# Designing a minibinder for a ParB/Sulfiredoxin domain-containing protein

The target is a ParB/Sulfiredoxin domain-containing protein from Thermofilaceae.

Target sequence: MCMNDLKVTLVDISSIKPHEMYMEDHVRLILEDLKSREVLVKPVVVEREKLVLLDGHHRFEAFRRLRLKVIPAVLVDYWDPRIVVKSWRNGVEFDKREVLRRAVKGELFPPKTTRHVFVDGGVERHISEVVPVVNVSLSRLAAVKWVEVR

Starting binder sequence: QKITMEELFKVFDKIEENEKDVEKIRELIKRVLKRIGGPEYKEFREKLKTLTSAKELKKLFVRIMLRKFGKDL

Backbone model:
Amino acid sequence: MCMNDLKVTLVDISSIKPHEMYMEDHVRLILEDLKSREVLVKPVVVEREKLVLLDGHHRFEAFRRLRLKVIPAVLVDYWDPRIVVKSWRNGVEFDKREVLRRAVKGELFPPKTTRHVFVDGGVERHISEVVPVVNVSLSRLAAVKWVEVR
Amino acid sequence: QKITMEELFKVFDKIEENEKDVEKIRELIKRVLKRIGGPEYKEFREKLKTLTSAKELKKLFVRIMLRKFGKDL
């Protein structure tokens, strides 16, 4: 996966499966920013096979509360070895299969459990740092009447 | 010394309760910026002086909260 090749698509929010619980105060902050700015600055990150949410849990929940039907997302190949999931608590690598299992079964991790990083050329970056800025208008997203599933 | 997200939301609630008193809102934000400190908040301190409406001041405060805690989101 090349950073310049990442595509942003609109995904049906009801199809996305979170893997981690959100924090209420973080959702509140995102909601106030969205109401004030009226754009989503960066897409969420979703793995492409089961539509498990990898990054953006607070933006995802904020969109649900705003009753938006679609969310801009980057769909990634979760089995790309450059994508690594680590523990916030001790930095130890998590098993990607456990992330997927939890999401599919609805057995969410506590908040601030996982962080997804992209490792390329020995340099580690949080996965949110490798996705493009999109600045997508919330009013345009609210007008969408059908969903493109990828 | 370290300001928390909970404390910032208490200030935000006071801002909303006082939306007709622009100078009270300005003072609430000024106290927060003084407590946070740091050169990376200089632009907010300058903008605070020039904004004239409660709506604009509230938007400024949301941006301050995002600067302080946005990396955790």

All structures here are computed, and the effect of each substitution is inferred from a model's assessment of the predicted interface, not measured.

## The binder's first and fourth helices

The first mutant, Glu6Lys, is predicted to improve binding over the starting design. In the binder's first helix, Glu6 has no consistent contact with the target, while Lys6 just grazes the target's Asp25. No salt bridge appears, so the likely benefit is a looser electrostatic one: a positive charge replaces a negative one near an acidic residue. This mutant becomes the working design.

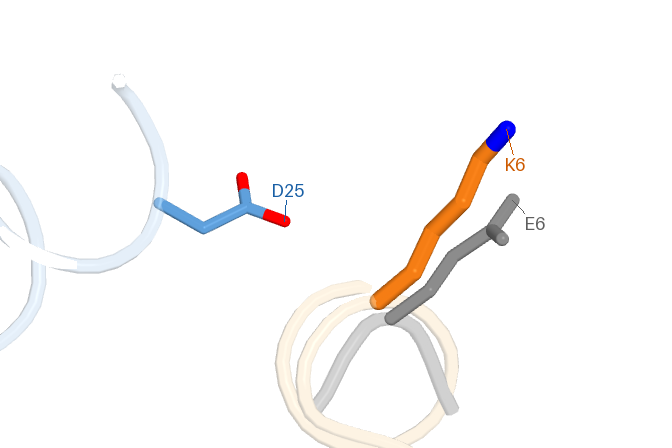
Glu6Lys beside the target's Asp25, with the old side chain in gray, the new one in orange and target residues in blue. Here and below, any dashes link polar atoms that lie close in one sampled model; the text goes by what most predictions agree on, which may be fewer bonds.

With Leu66Met, computed binding goes up sharply. Both side chains reach from the binder's fourth helix to the target's Leu29 and Asp33, so the contacts alone do not explain the gain. Methionine is unbranched and more flexible than leucine, and may settle more comfortably against the same surface. Met66 joins Lys6 in the working design.

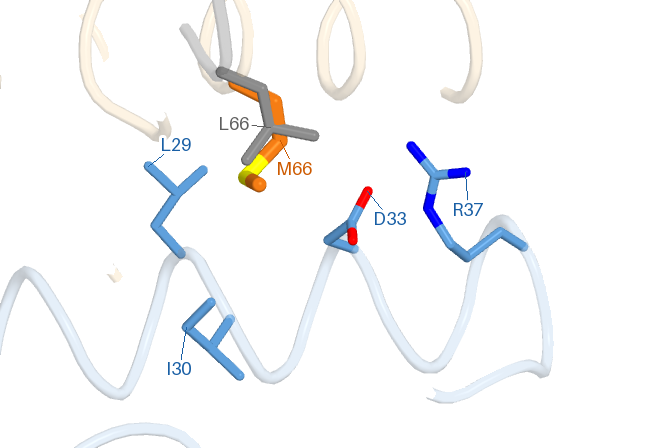
Leu66Met with the target's Leu29, Ile30, Asp33 and Arg37.

Phe9Leu is expected to hurt a great deal. In the working design, Phe9 of the first helix lies against the target's Asp25, Arg28 and Leu29. With leucine, the model cannot place the binder reliably, so there are no new contacts to read. Leucine is still hydrophobic, which suggests that the ring's size or flat shape matters too. Phe9 stays.

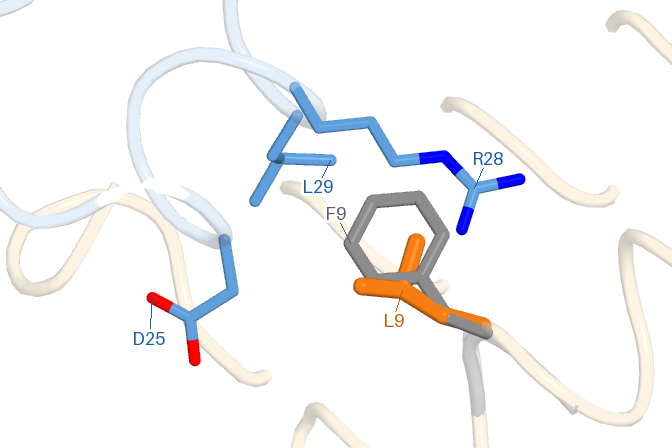
Phe9Leu laid onto the earlier design's pose, with the target's Asp25, Arg28 and Leu29.

Phe9Val is predicted to impair binding severely. Again the position of the binder becomes uncertain. Valine is shorter than leucine and less suited to a helix, and it probably cannot span the three target residues that the ring covers. The substitution is dropped.

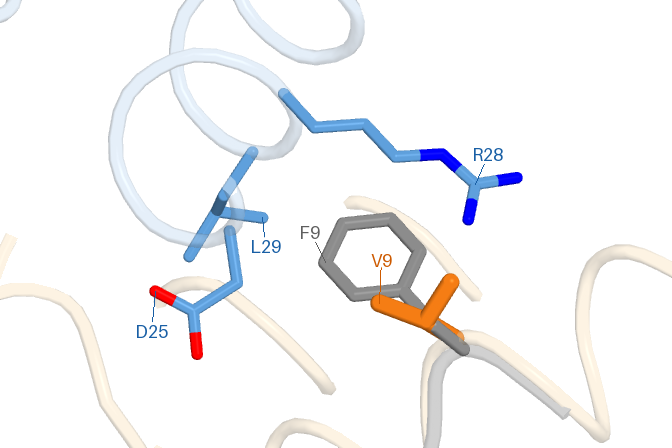
Phe9Val laid onto the earlier design's pose, with the target's Asp25, Arg28 and Leu29.

Met5Leu is predicted to stabilize the complex. Leu5, one turn before Phe9, keeps methionine's contacts with the target's Asp25 and His26. The differences appear elsewhere: the binder's Met66 now also reaches the target's Ile30, and the binder's Leu73 trades the target's Leu29 for His58. The more compact leucine may let the binder seat itself a little differently. The working design now carries Leu5, Lys6 and Met66.

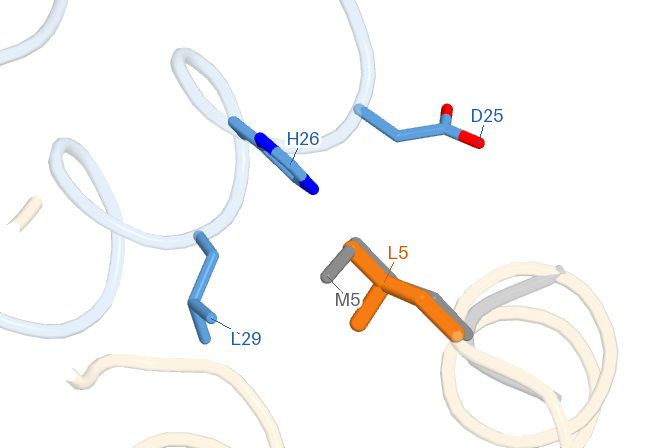
Met5Leu with the target's Asp25, His26 and Leu29.

## Around the target's His26, Leu29 and Ile30

Leu73Met is expected to hurt. Leu73, the C-terminal residue, sits in a loop after the fourth helix, where it nestles against the target's His26, Ile30 and His58 and makes a backbone hydrogen bond to the target's Arg59. Methionine keeps most of this but exchanges His58 for Leu29. The branched leucine seems to fit better, so a swap that is favored at position 66 does not transfer here. Leu73 is retained.

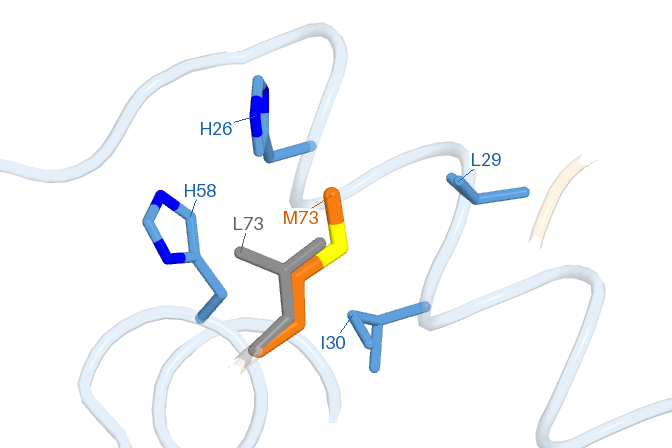
Leu73Met with the target's His26, Leu29, Ile30 and His58.

Computed binding goes down with Met66Lys. Met66 covers the target's Leu29, Ile30 and Asp33. Lysine keeps only Asp33, forming a salt bridge with it, and brings its positive charge close to the target's Arg37. The new ion pair apparently cannot pay for two lost hydrophobic contacts and a like-charged neighbor. The working design keeps Met66.

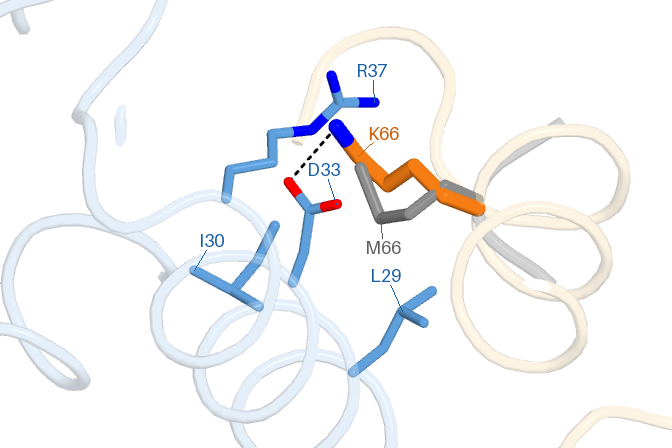
Met66Lys with the target's Leu29, Ile30, Asp33 and Arg37.

Leu5Lys is predicted to destabilize the complex greatly. Leu5 rests against the target's Asp25 and His26, whereas the lysine mutant has no dependable predicted arrangement. A nearby aspartate can make lysine look attractive, but methionine and leucine both fit here, which suggests a need for nonpolar packing. Position 6 may suit a charge because it lies only at the edge of the contact. Leu5 stays.

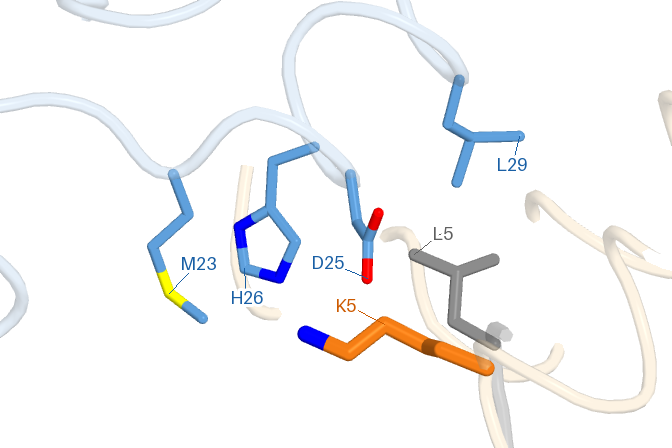
Leu5Lys with the target's Met23, Asp25, His26 and Leu29.

Leu73Pro is expected to hurt badly. Of leucine's partners on the target, proline retains only His58, losing His26, Ile30 and the backbone hydrogen bond to Arg59. Its short side chain loops back onto its own backbone, which probably both limits its reach and constrains the end of the chain. It is not carried forward.

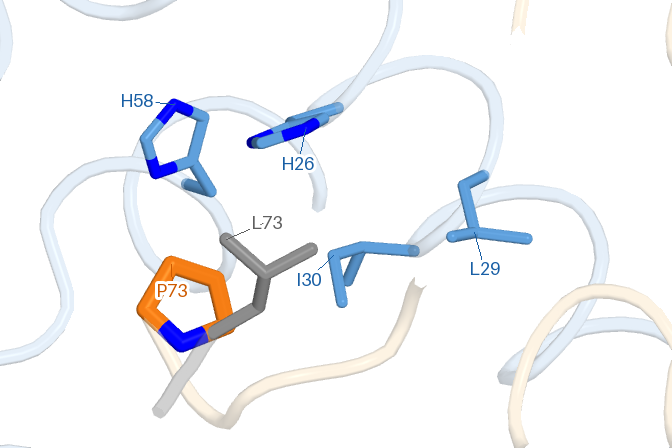
Leu73Pro with the target's His26, Leu29, Ile30 and His58.

## The helices facing Arg28, Glu32 and Ser36 of the target

Phe9Tyr sends computed binding steeply down. Phe9 at this stage lies against the target's Arg28 and Leu29, and adding a single hydroxyl leaves the model unsure where the binder belongs. The hydroxyl may crowd the site or be buried without a partner. Taken with leucine and valine, this points to a close fit that needs a ring of phenylalanine's size with a nonpolar tip. Phe9 remains.

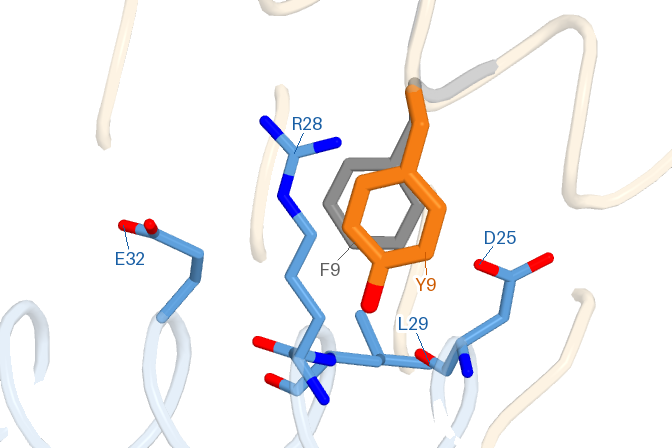
Phe9Tyr laid onto the earlier design's pose, with the target's Asp25, Arg28, Leu29 and Glu32.

Phe12Ala is predicted to impair binding. Phe12, in the first helix, leans on the target's Glu32, and alanine makes no steady contact. The binder's Phe9 picks up the target's Asp25, and the binder's Glu16 no longer sits near the like-charged Glu32, but these shifts do not rescue the mutant. Even a glutamate has a nonpolar stem, and covering it seems worthwhile. Phe12 is kept.

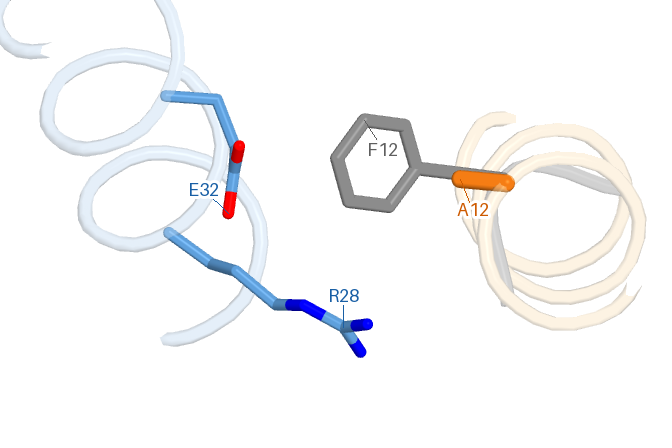
Phe12Ala with the target's Arg28 and Glu32.

Lys59Gln is predicted to destabilize the complex severely. The binder's Lys59, in the fourth helix, only brushes the target's Ser36, yet with glutamine the model finds no trustworthy placement. So light a contact does not explain so large a loss. The positive charge may matter near the target's acidic Glu32 and Asp33, or lysine may support the binder's own fold. The working design keeps Lys59.

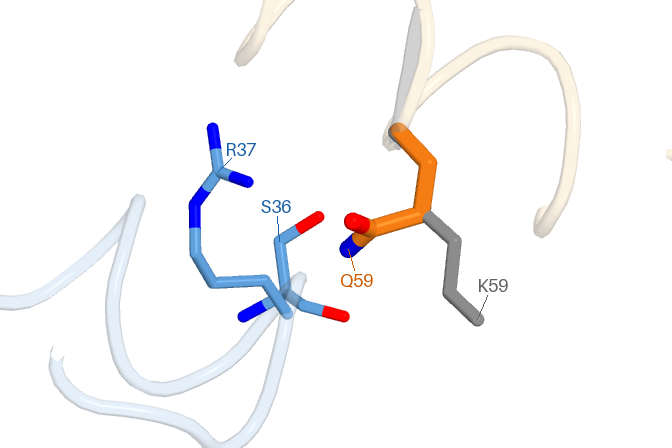
Lys59Gln laid onto the earlier design's pose, with the target's Ser36 and Arg37.

## The binder's C-terminal loop

With Leu73Gln, computed binding falls a long way. Glutamine gives up the packing against the target's His26, Ile30 and His58, along with the backbone hydrogen bond, and only skims the target's Asp55, Gly56, His57 and Arg59. It is roughly leucine's size, so its polar amide is the likely problem. Across the substitutions here, the site appears to need both hydrophobicity and reach, with leucine offering the best shape. Leu73 stays.

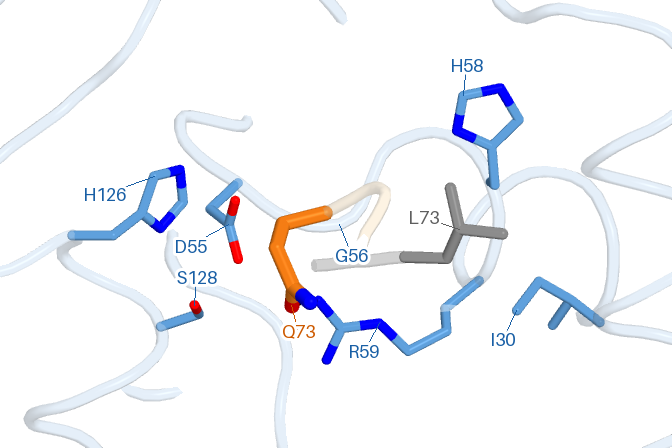
Leu73Gln with the target's Ile30, Asp55, Gly56, His58, Arg59, His126 and Ser128.

Asp72Glu leaves computed binding essentially unchanged. The binder's Asp72 makes glancing contact with the target's His126 and Ser128, and glutamate makes an equally faint one with the target's Trp88. Although it is next to Leu73, this position seems peripheral enough to accept either acid. With no predicted gain, Asp72 is retained.

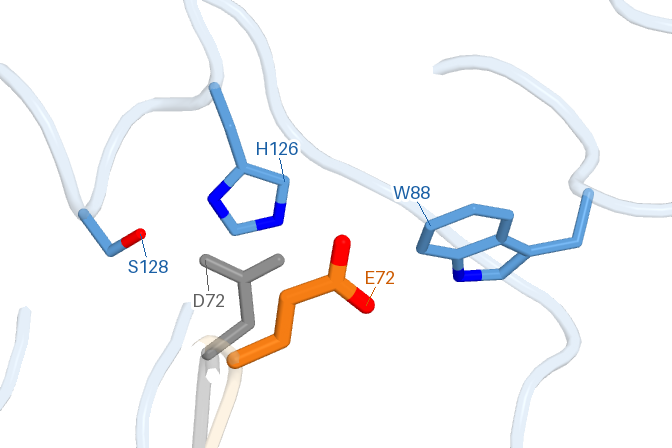
Asp72Glu with the target's Trp88, His126 and Ser128.

## Polar positions along the binder

Asp13Glu is predicted to impair binding strongly. Asp13, in the first helix, forms a salt bridge with the target's Arg28, while Glu13 has no lasting contact despite carrying the same charge. The binder's Phe9 moves from Arg28 to the target's Asp25 and His26. Its Leu5 loses Asp25 and its Leu73 loses His58, although its Lys59 settles against Ser36. One extra methylene appears to spoil the geometry of the bridge and let the interface slip. Asp13 stays.

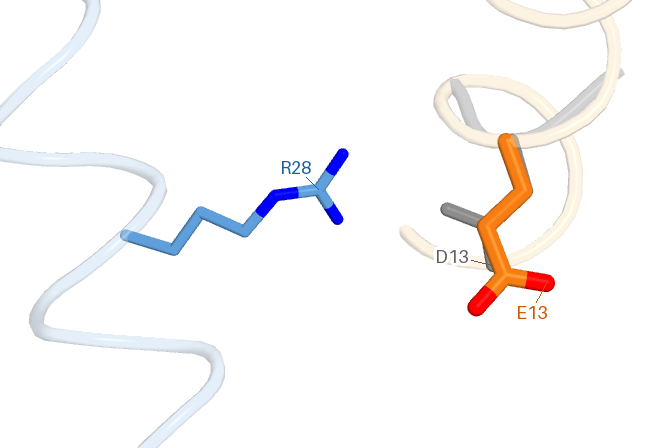
Asp13Glu with the target's Arg28, the old binder laid onto the new pose.

Ser53Thr is expected to make no real difference. Neither residue, in a binder loop, makes steady contact with the target, so the added methyl group has little to act on. A contact appears elsewhere, between the binder's Arg63 and the target's Arg37, without a predicted benefit. The working design keeps Ser53.

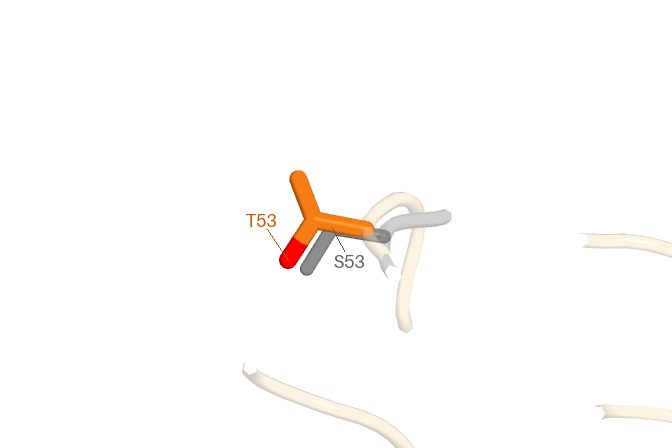
Ser53Thr, with no target residue close enough to be drawn.

Asp13Gln is expected to hurt greatly. The neutral glutamine loses the salt bridge and finds no other steady partner. As with glutamate, the binder's Phe9 shifts from the target's Arg28 to Asp25 and His26, and Leu5 loses Asp25. This time the binder's Phe12 also leaves the target's Glu32. The binder's Glu16 takes over the pairing with Arg28, but that does not compensate. Both mutants suggest that the short aspartate holds the first helix in register, and Asp13 is kept.

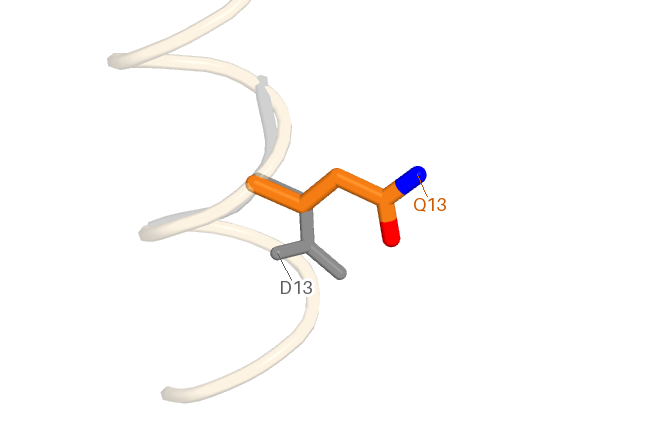
Asp13Gln, with the old binder laid onto the new pose and no target residue close enough to be drawn.

Lys59Leu makes computed binding drop sharply. The binder's light touch on the target's Ser36 gives way to a complex that the model cannot position with any certainty. Neither a polar nor a hydrophobic neutral residue stands in for lysine, which is consistent with a role for its charge, though the contacts still do not establish why. Lys59 remains.

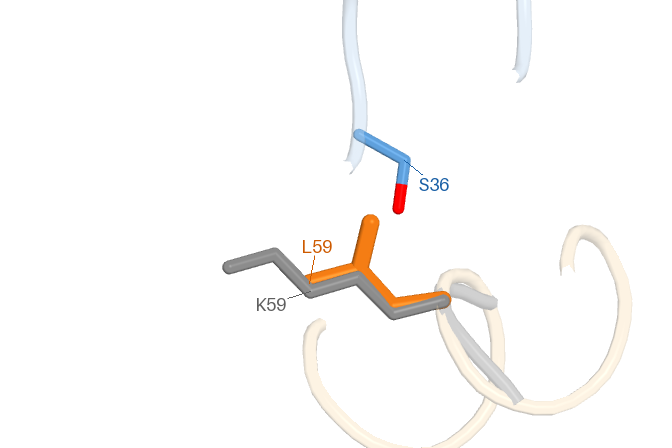
Lys59Leu laid onto the earlier design's pose, with the target's Ser36.

## The complex as a whole

The best design overall combines Met5Leu, Glu6Lys and Leu66Met. It is predicted to bind far better than the starting design, and its interface is modelled with confidence.

Final binder sequence: QKITLKELFKVFDKIEENEKDVEKIRELIKRVLKRIGGPEYKEFREKLKTLTSAKELKKLFVRIMMRKFGKDL

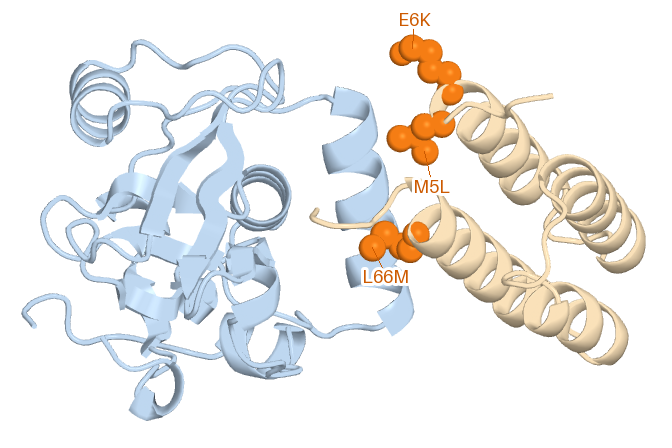
The whole final complex, with the target in pale blue, the binder in pale orange and the side chains that differ from the start as orange spheres.

## What this target wants from a binder

The predictions favor nonpolar side chains laid along the target's helical surface from Asp25 to Asp33. In the binder's first helix, that means leucine at position 5 against Asp25 and His26, phenylalanine at 9 against Arg28 and Leu29, and a large side chain such as phenylalanine at 12 over Glu32. In the fourth helix, methionine is preferred at 66, where it covers Leu29, Ile30 and Asp33. The binder's Val62 and Met65 also lie on this surface, though neither is varied here. At the C-terminus, leucine at 73 is favored for packing against His26, Ile30 and His58 while its backbone bonds to the target's Arg59.

Charges are favored in specific binder positions: aspartate at 13 to pair with the target's Arg28, lysine at 6 near Asp25, and lysine at 59, whose role is unexplained. Binder positions 53 and 72 tolerate the conservative substitutions tried.

The predictions argue against putting lysine into the packed positions 5 and 66, even beside a target aspartate, and against glutamine or proline at 73. They also disfavor shrinking Phe9 or Phe12, adding a hydroxyl to Phe9, lengthening Asp13, and replacing Lys59 with a neutral residue. At the heart of this modelled interface, chemical similarity is a poor guide on its own, because the length and shape of each side chain appear to matter as well.